Scientist: The target is a Roadblock/LAMTOR2 domain-containing protein from Erysiphaceae, possibly just one domain of it.

Target sequence: MATTSNVSSIVTETMQRLSSKSSVIATIAIDRKTSTVLASSGQTGVFQFSKATTNAPAPNSSNESPPPTTSNITEFAVKIWDYVNNSLKMILDIDQEDDLKLLRVRTKKYELVIVPDNNYIFVVAHEIRP

Starting nanobody: QVQLVESGGGLVQAGGSLRLSCAASGFDISGAYTWWYRQAPGKEREWVAAIGGGSDDTWYADSVKGRFTISRDNAKNTVYLQMNSLKPEDTAVYYCNVKESKAFFPNKDYWGQGTQVTVSA

Structure prediction before any mutation:
């Protein structure tokens, strides 16, 4: 519970504001330089990958029990970080004086709003409304 | 308070080299775009080169490709412009520009005061 409290007050305040909206399923803050997850809130299990762990009669995975949710968030954060960097590269290839302010990606599952700045990437997953 | 200080300009003969520095304070340059611009007398300011945050991707104006190299030293919070094979048309005041990007807010631009580069024939 405690060690993420060393994250700057900017992240904490921003995450609280983002998480207060009723349509928000989950929120993640990612370090802009390292791709590491700085904070998360809400139902982060929505970021699961198609490579779900199988529990067929294969050997048990009791040797190490990293939380599946934490592993999925870490992989998700790296993918978002790459997407932001590549999107920024595309924008600057088109107009070297431009900047990336917001990405909005709607899938069948949710809508991701991705807001980068110099220090962070904020990701908000919203419900899709019919 | 964000401050940008350019240095390294001077007088050089055509074919020569200079390295410009843009030292930043009050701002972490490693996650941000930094641009070099130049302005010759009587002309509009023109973009020269850019370096991005994160992956250190670089971009160059066609007029300087292959001659200029932009780089960043995160430990010194400084961006450099190595200028080789200089031509008289490179004569200008060179400025660095950094955009402070804050999520959910407009960017804020910071400019240095510039450093003069003069290339003699």
């Amino acid at each position: 519970m405690a060690t993420t409290s060393n994250v700057s007050s900017i992240v904490t305040e921003t995450m609280q504001r983002l998480s207060s909206k009723s349509s928000v399923i989950a929120t993640i803050a990612i370090d802009r330089k390292t791709s590491t997850v700085l904070a998360s809130s809400g139902q982060t299990g929505v970021f699961q990958f198609s490579k779900a762990t199988t529990n067929a009669p294969a050997p048990n995975s009791s040797n190490e029990s990293p939380p599946p949710t934490t592993s999925n968030i870490t992989e998700f954060a790296v993918k978002i970080w790459d997407y932001v960097n590549n999107s920024l590269k595309m924008i600057l290839d088109i107009d070297q004086e431009d900047d990336l302010k917001l990405l909005r990606v709607r899938t069948k599952k949710y809508e991701l709003v991705i807001v980068p700045d110099n220090n962070y990437i904020f990701v908000v997953a919203h419900e899709i409304r019919p | 308070q964000v401050q940008l200080v350019e240095s390294g300009g001077g007088l050089v003969q055509a074919g020569g080299s200079l390295r410009l520095s843009c030292a930043a304070s009050g701002f972490d340059i490693s996650g941000a775009y930094t641009w070099w611009y130049r302005q010759a007398p009587g002309k509009e300011r023109e973009w020269v080169a850019a370096i991005g945050g994160g992956s250190d991707d670089t971009w160059y104006a066609d007029s300087v490709k292959g001659r200029f190299t932009i780089s960043r030293d995160n430990a010194k919070n400084t961006v450099y412009l190595q200028m080789n094979s200089l031509k008289p048309e490179d004569t200008a005041v060179y400025y660095c520009n950094v955009k402070e990007s804050k999520a959910f807010f407009p960017n804020k631009d910071y400019w240095g005061q510039g450093t003069q580069v003069t290339v003699s024939a």

Numbering runs sequentially along each chain, without an antibody scheme. Where is the site?

Colleague: It spans a target helix carrying L88 and L92, the loop from Q96 to K101, and a patch around V115 and N118, with K33 on another loop. All structures and binding outcomes here are computed, not measured.

Scientist: The first step makes binder mutations G31->S and A103->R. G31 grazes target R32, D117 and N118, while A103 nestles against V115, D117 and F122. Is this likely to harm binding?

Colleague: Yes, likely very harmful. No reliable pose emerges, so the starting design remains the reference. Arginine may be too large for that mostly nonpolar recess.

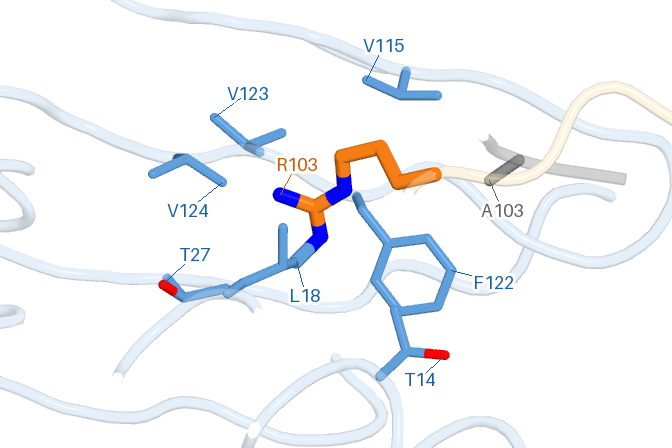
A103->R near target V115 and F122, with the old side chain gray, the new one orange and target residues blue. Here and below, any dashes link polar atoms that lie close in one sampled model; only those that persist from model to model count as bonds in the text.

Scientist: Next come G54->Y and S55->L in CDR2. G54 skims target R32, and S55 has no lasting contact. Would this be a step backward?

Colleague: No, a predicted step forward, and it becomes the reference. Y54 lies against target W81 and N85, plausibly adding buried surface, while L55 finds no steady partner.

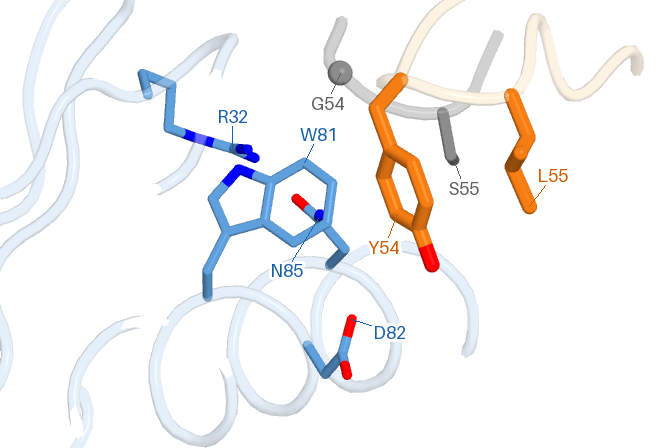
G54->Y and S55->L near target R32, W81 and N85.

Scientist: Would a variant with D28->L and P106->A be preferred? D28 forms a salt bridge with target K33, and P106 brushes target K101.

Colleague: No, the reference is predicted to bind far better. The variant's placement is uncertain. Losing the charge pair or proline's loop stiffness could be responsible.

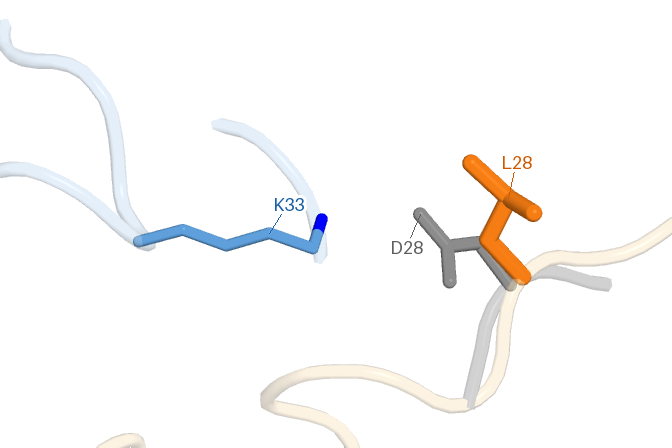
D28->L near target K33, with the variant overlaid on the earlier pose.

Scientist: Would you expect S30->D with Y54->W to help? S30 hardly reaches target K33, and Y54 rests on W81 and N85.

Colleague: No, it should hinder engagement badly. D30 pairs with target K33, and W54 contacts R32, K33 and W81, but binder N107 stops packing on target K101. These contacts don't readily explain so large a drop.

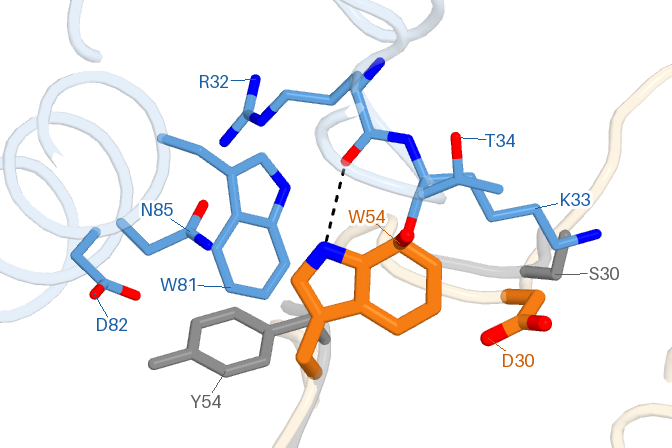
S30->D and Y54->W near target R32, K33 and W81.

Scientist: F27 leans on target N118, and N107 hydrogen-bonds to target D99 and K101. After F27->H and N107->Y, is binding more or less avid?

Colleague: Much less avid, the predictions suggest, with no dependable pose. Tyrosine may crowd the polar spot that asparagine fits, though H27 could also matter.

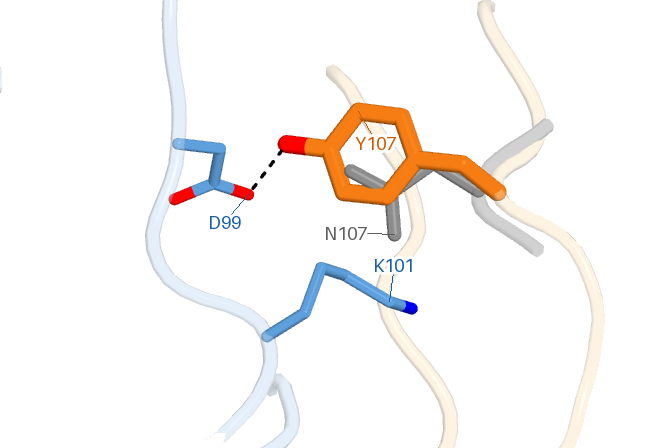
N107->Y near target D99 and K101.

Scientist: In CDR3, K99 lightly touches target E97 and N118, and E100 grazes N118. Is binding lower or higher after K99->N and E100->N?

Colleague: Lower, as modelled, even though both new residues hydrogen-bond to target N118. Removing a positive charge beside the acidic target loop may outweigh those bonds.

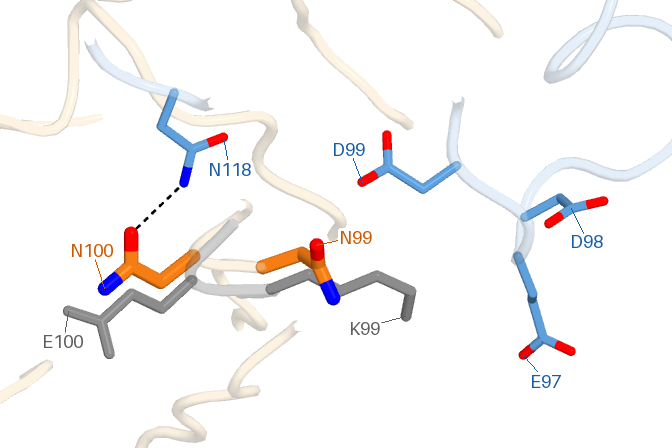
K99->N and E100->N near target E97, D99 and N118.

Scientist: Are S30->Q and Y54->N likely to be harmful? They replace the faint touch on target K33 and the ring against W81 and N85.

Colleague: No, likely neutral, so the reference stays. Q30 remains marginal, and N54 still meets target W81, suggesting that an aromatic ring isn't essential here.

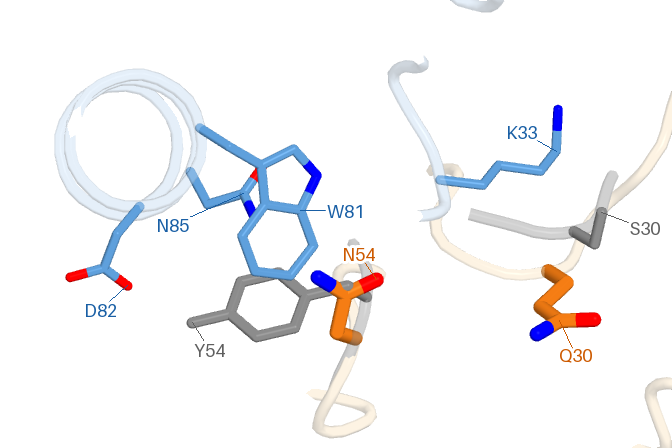
S30->Q and Y54->N near target K33, W81 and N85.

Scientist: Would Y54->F with A103->R set the binder back? Y54 sits on target W81 and N85, and A103 on V115, D117 and F122.

Colleague: Yes, predicted binding worsens sharply, and the pose is unresolved. Both variants carrying R103 fare this way, which points to crowding there, although neither isolates it.

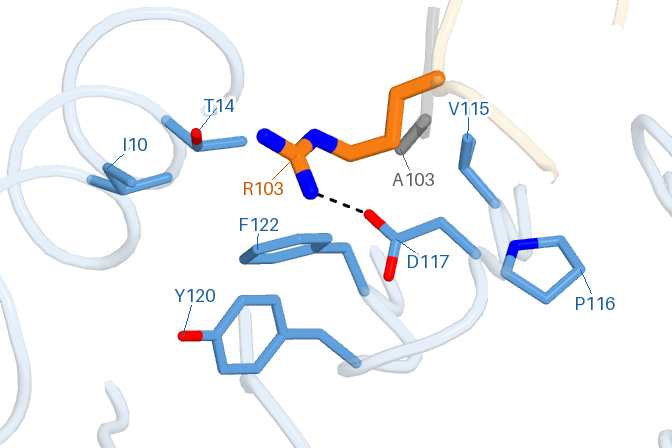
A103->R near target V115, D117 and F122.

Scientist: Would K99->T with N107->K be preferred? K99 skims target E97 and N118, while N107 bonds to target D99 and K101.

Colleague: No, the reference should bind far better. No convincing complex appears. Lysine at 107 could be repelled by target K101, and threonine gives up the charge near E97.

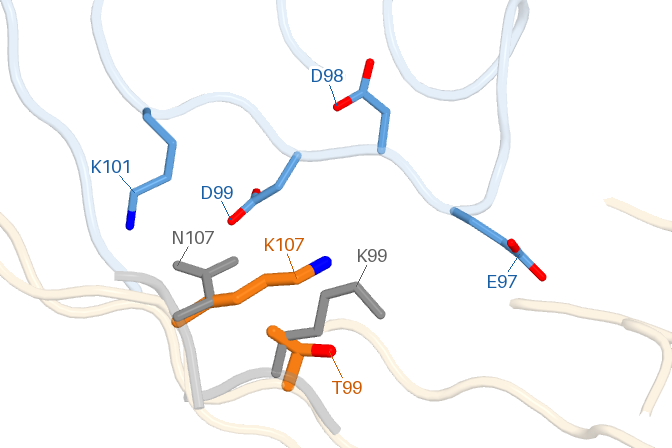
K99->T and N107->K near target E97, D99 and K101.

Scientist: S30 just reaches target K33, while W59 covers K89, L92 and Q96 and hydrogen-bonds to D93. Should S30->N with W59->Y help?

Colleague: No, predicted engagement seems unaffected, and neither is kept. N30 stays peripheral, and Y59 retains only target L92, perhaps the contact that matters most there.

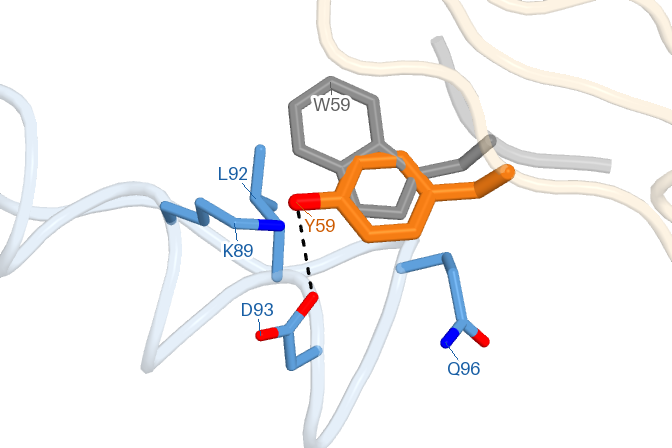
W59->Y near target K89, L92, D93 and Q96.

Scientist: Now S30->E and K99->R, where the old residues only brush target K33, and E97 and N118, respectively. More or less avid?

Colleague: More avid, by prediction, making this the new reference. E30 forms a salt bridge with target K33, while binder D28 loses its own. R99 hydrogen-bonds to the backbone of target E97 and D98 and rests on target D99. Arginine's reach and positive charge plausibly suit that acidic loop, but the mutations share the credit.

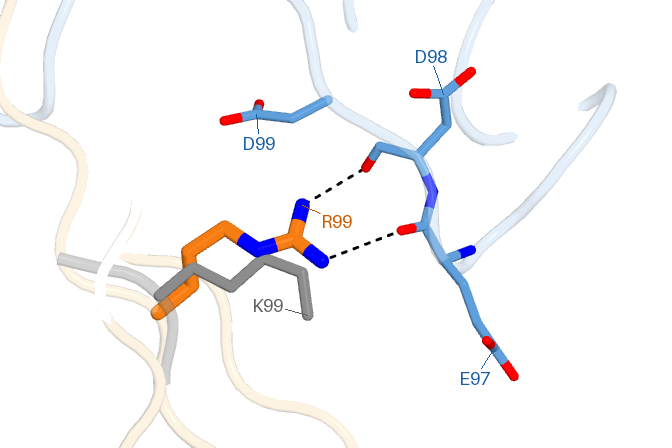
K99->R near target E97, D98 and D99.

Scientist: Is binding lower or higher after F27->Y and R99->Y? F27 now scarcely touches target N118, and R99 holds the backbone of E97 and D98.

Colleague: Far lower in the prediction, with no trustworthy pose. Tyrosine at 99 probably cannot replace arginine's charge and hydrogen bonds.

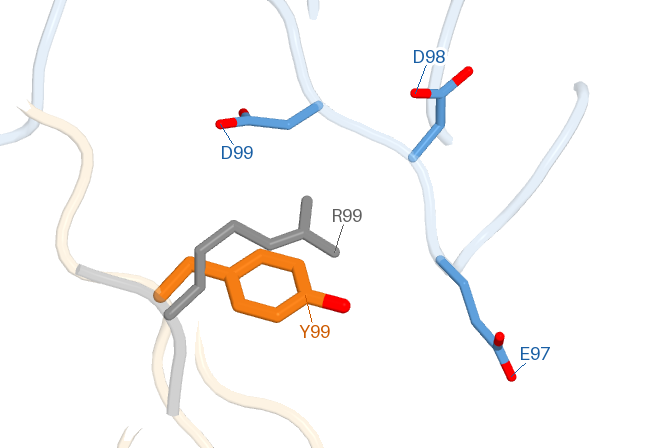
R99->Y near target E97, D98 and D99.

Scientist: In this reference, L55 rests on target W81, and E100 grazes N118. Are L55->F and E100->H likely to be harmful?

Colleague: Yes, likely severely so. The binder has no settled placement, and such modest starting contacts don't explain why.

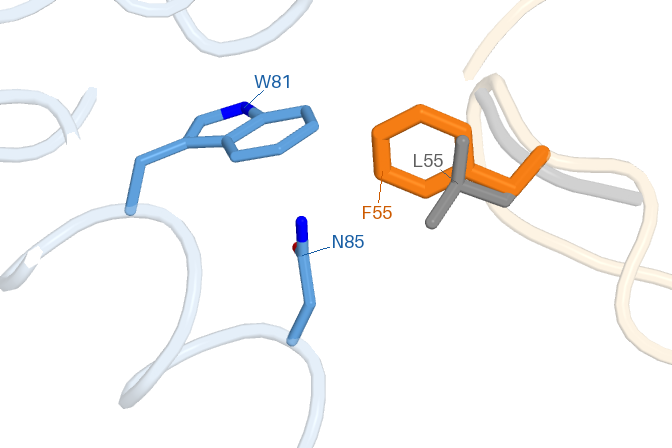
L55->F near target W81 and N85, with the variant overlaid on the earlier pose.

Scientist: Would Y33->V with S101->T be a step backward? Y33 covers target L88 and L92, and S101 bonds through its backbone to N118.

Colleague: No, in predicted terms more like standing still, so the reference holds. V33 keeps only target L92. T101 preserves the N118 bonds, adds one to target D99 and meets D117, so gains may offset losses.

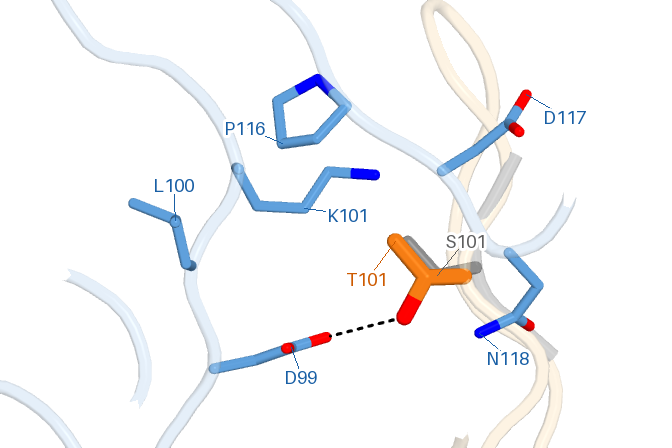
S101->T near target D99, D117 and N118.

Scientist: Would W59->Y with F104->G be preferred? W59 contacts target K89, L92 and D93, while F104 lies across T14, L18, V115 and F122.

Colleague: No, neither design is predicted to bind better, and the reference stands. Y59 again keeps L92, and G104 hardly touches V115. Binder A103 and F105 pick up target R17, so CDR3 may compensate by shifting.

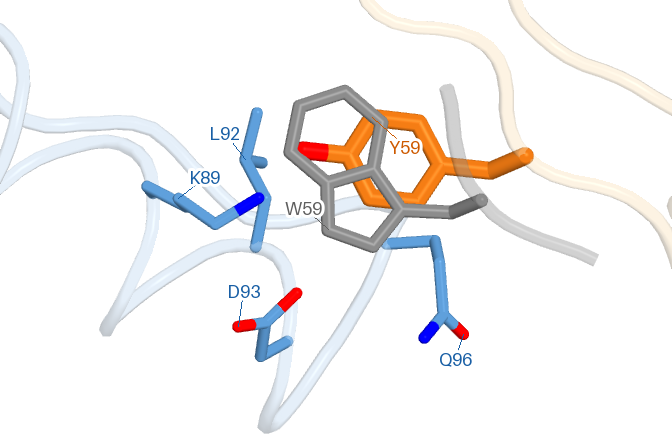
W59->Y near target K89, L92 and D93.

Scientist: Would you expect G31->N with K102->R to help? G31 skims target N118, and K102 skims target K101 and D117.

Colleague: No, it should hinder engagement. N31 meets target K33 as binder Y54 loses it, and R102's backbone bonds to target K101. Position 31 may favor glycine's flexibility, but the contacts leave the cause open.

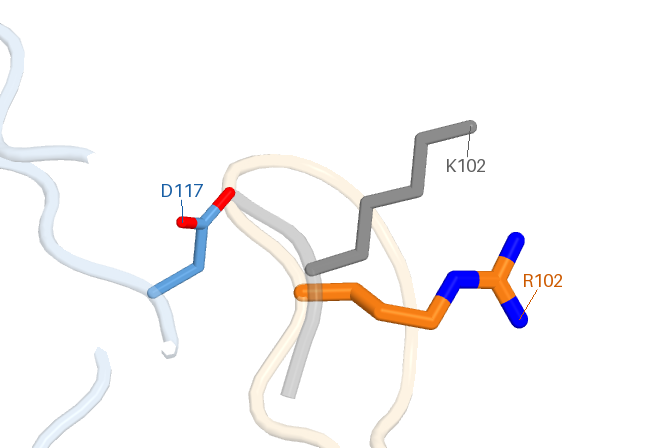
K102->R near target D117.

Scientist: D57 brushes target K89, and N107 hydrogen-bonds to target D99 and K101. After D57->T and N107->S, is binding more or less avid?

Colleague: More avid, the modelling suggests, and both are kept. T57 has no steady contact, S107 retains the bonds to both partners, and binder W35 gains contacts with target L92 and Q96. The smaller serine may let the surfaces settle closer, though T57 could contribute.

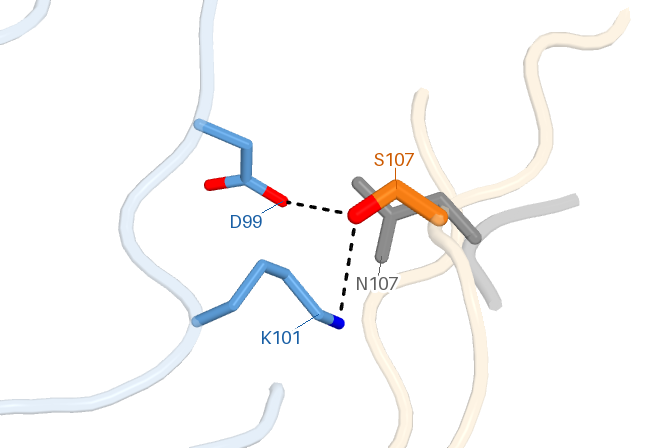
N107->S near target D99 and K101.

Scientist: Which design comes out best overall?

Colleague: That one, carrying S30->E, G54->Y, S55->L, D57->T, K99->R and N107->S. Its predicted binding is far better than the start's, and its interface is confidently modelled.

Final sequence: QVQLVESGGGLVQAGGSLRLSCAASGFDIEGAYTWWYRQAPGKEREWVAAIGGYLDTTWYADSVKGRFTISRDNAKNTVYLQMNSLKPEDTAVYYCNVRESKAFFPSKDYWGQGTQVTVSA

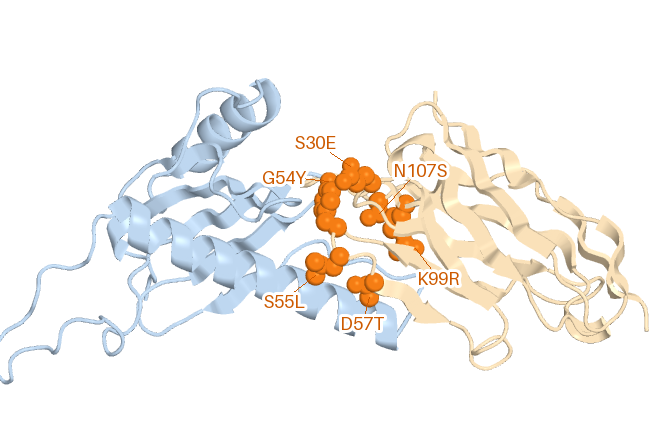
The final complex, with the target pale blue, the binder pale orange and side chains that differ from the start as orange spheres.

Scientist: So what does this target want from a binder?

Colleague: The predictions favor a CDR3 that matches the target's polar loop: arginine at 99 by the acidic stretch, a small hydrogen-bonding residue at 107 for target D99 and K101, and serine or threonine at 101, its backbone paired with target N118. Alanine at 103 fits against target V115 and F122.

Binder Y33, W35, W47 and W59 cover the target surface from L88 to Q96, while E30 and Y54 engage target K33 and L55 meets W81. Positions 33, 54, 59 and 104 appear to tolerate smaller side chains.

The predictions disfavor arginine at 103, tyrosine or lysine at 107, and uncharged residues at 99, and they urge caution in replacing G31 or E100. Because the mutations come in pairs, each single-position preference is an inference.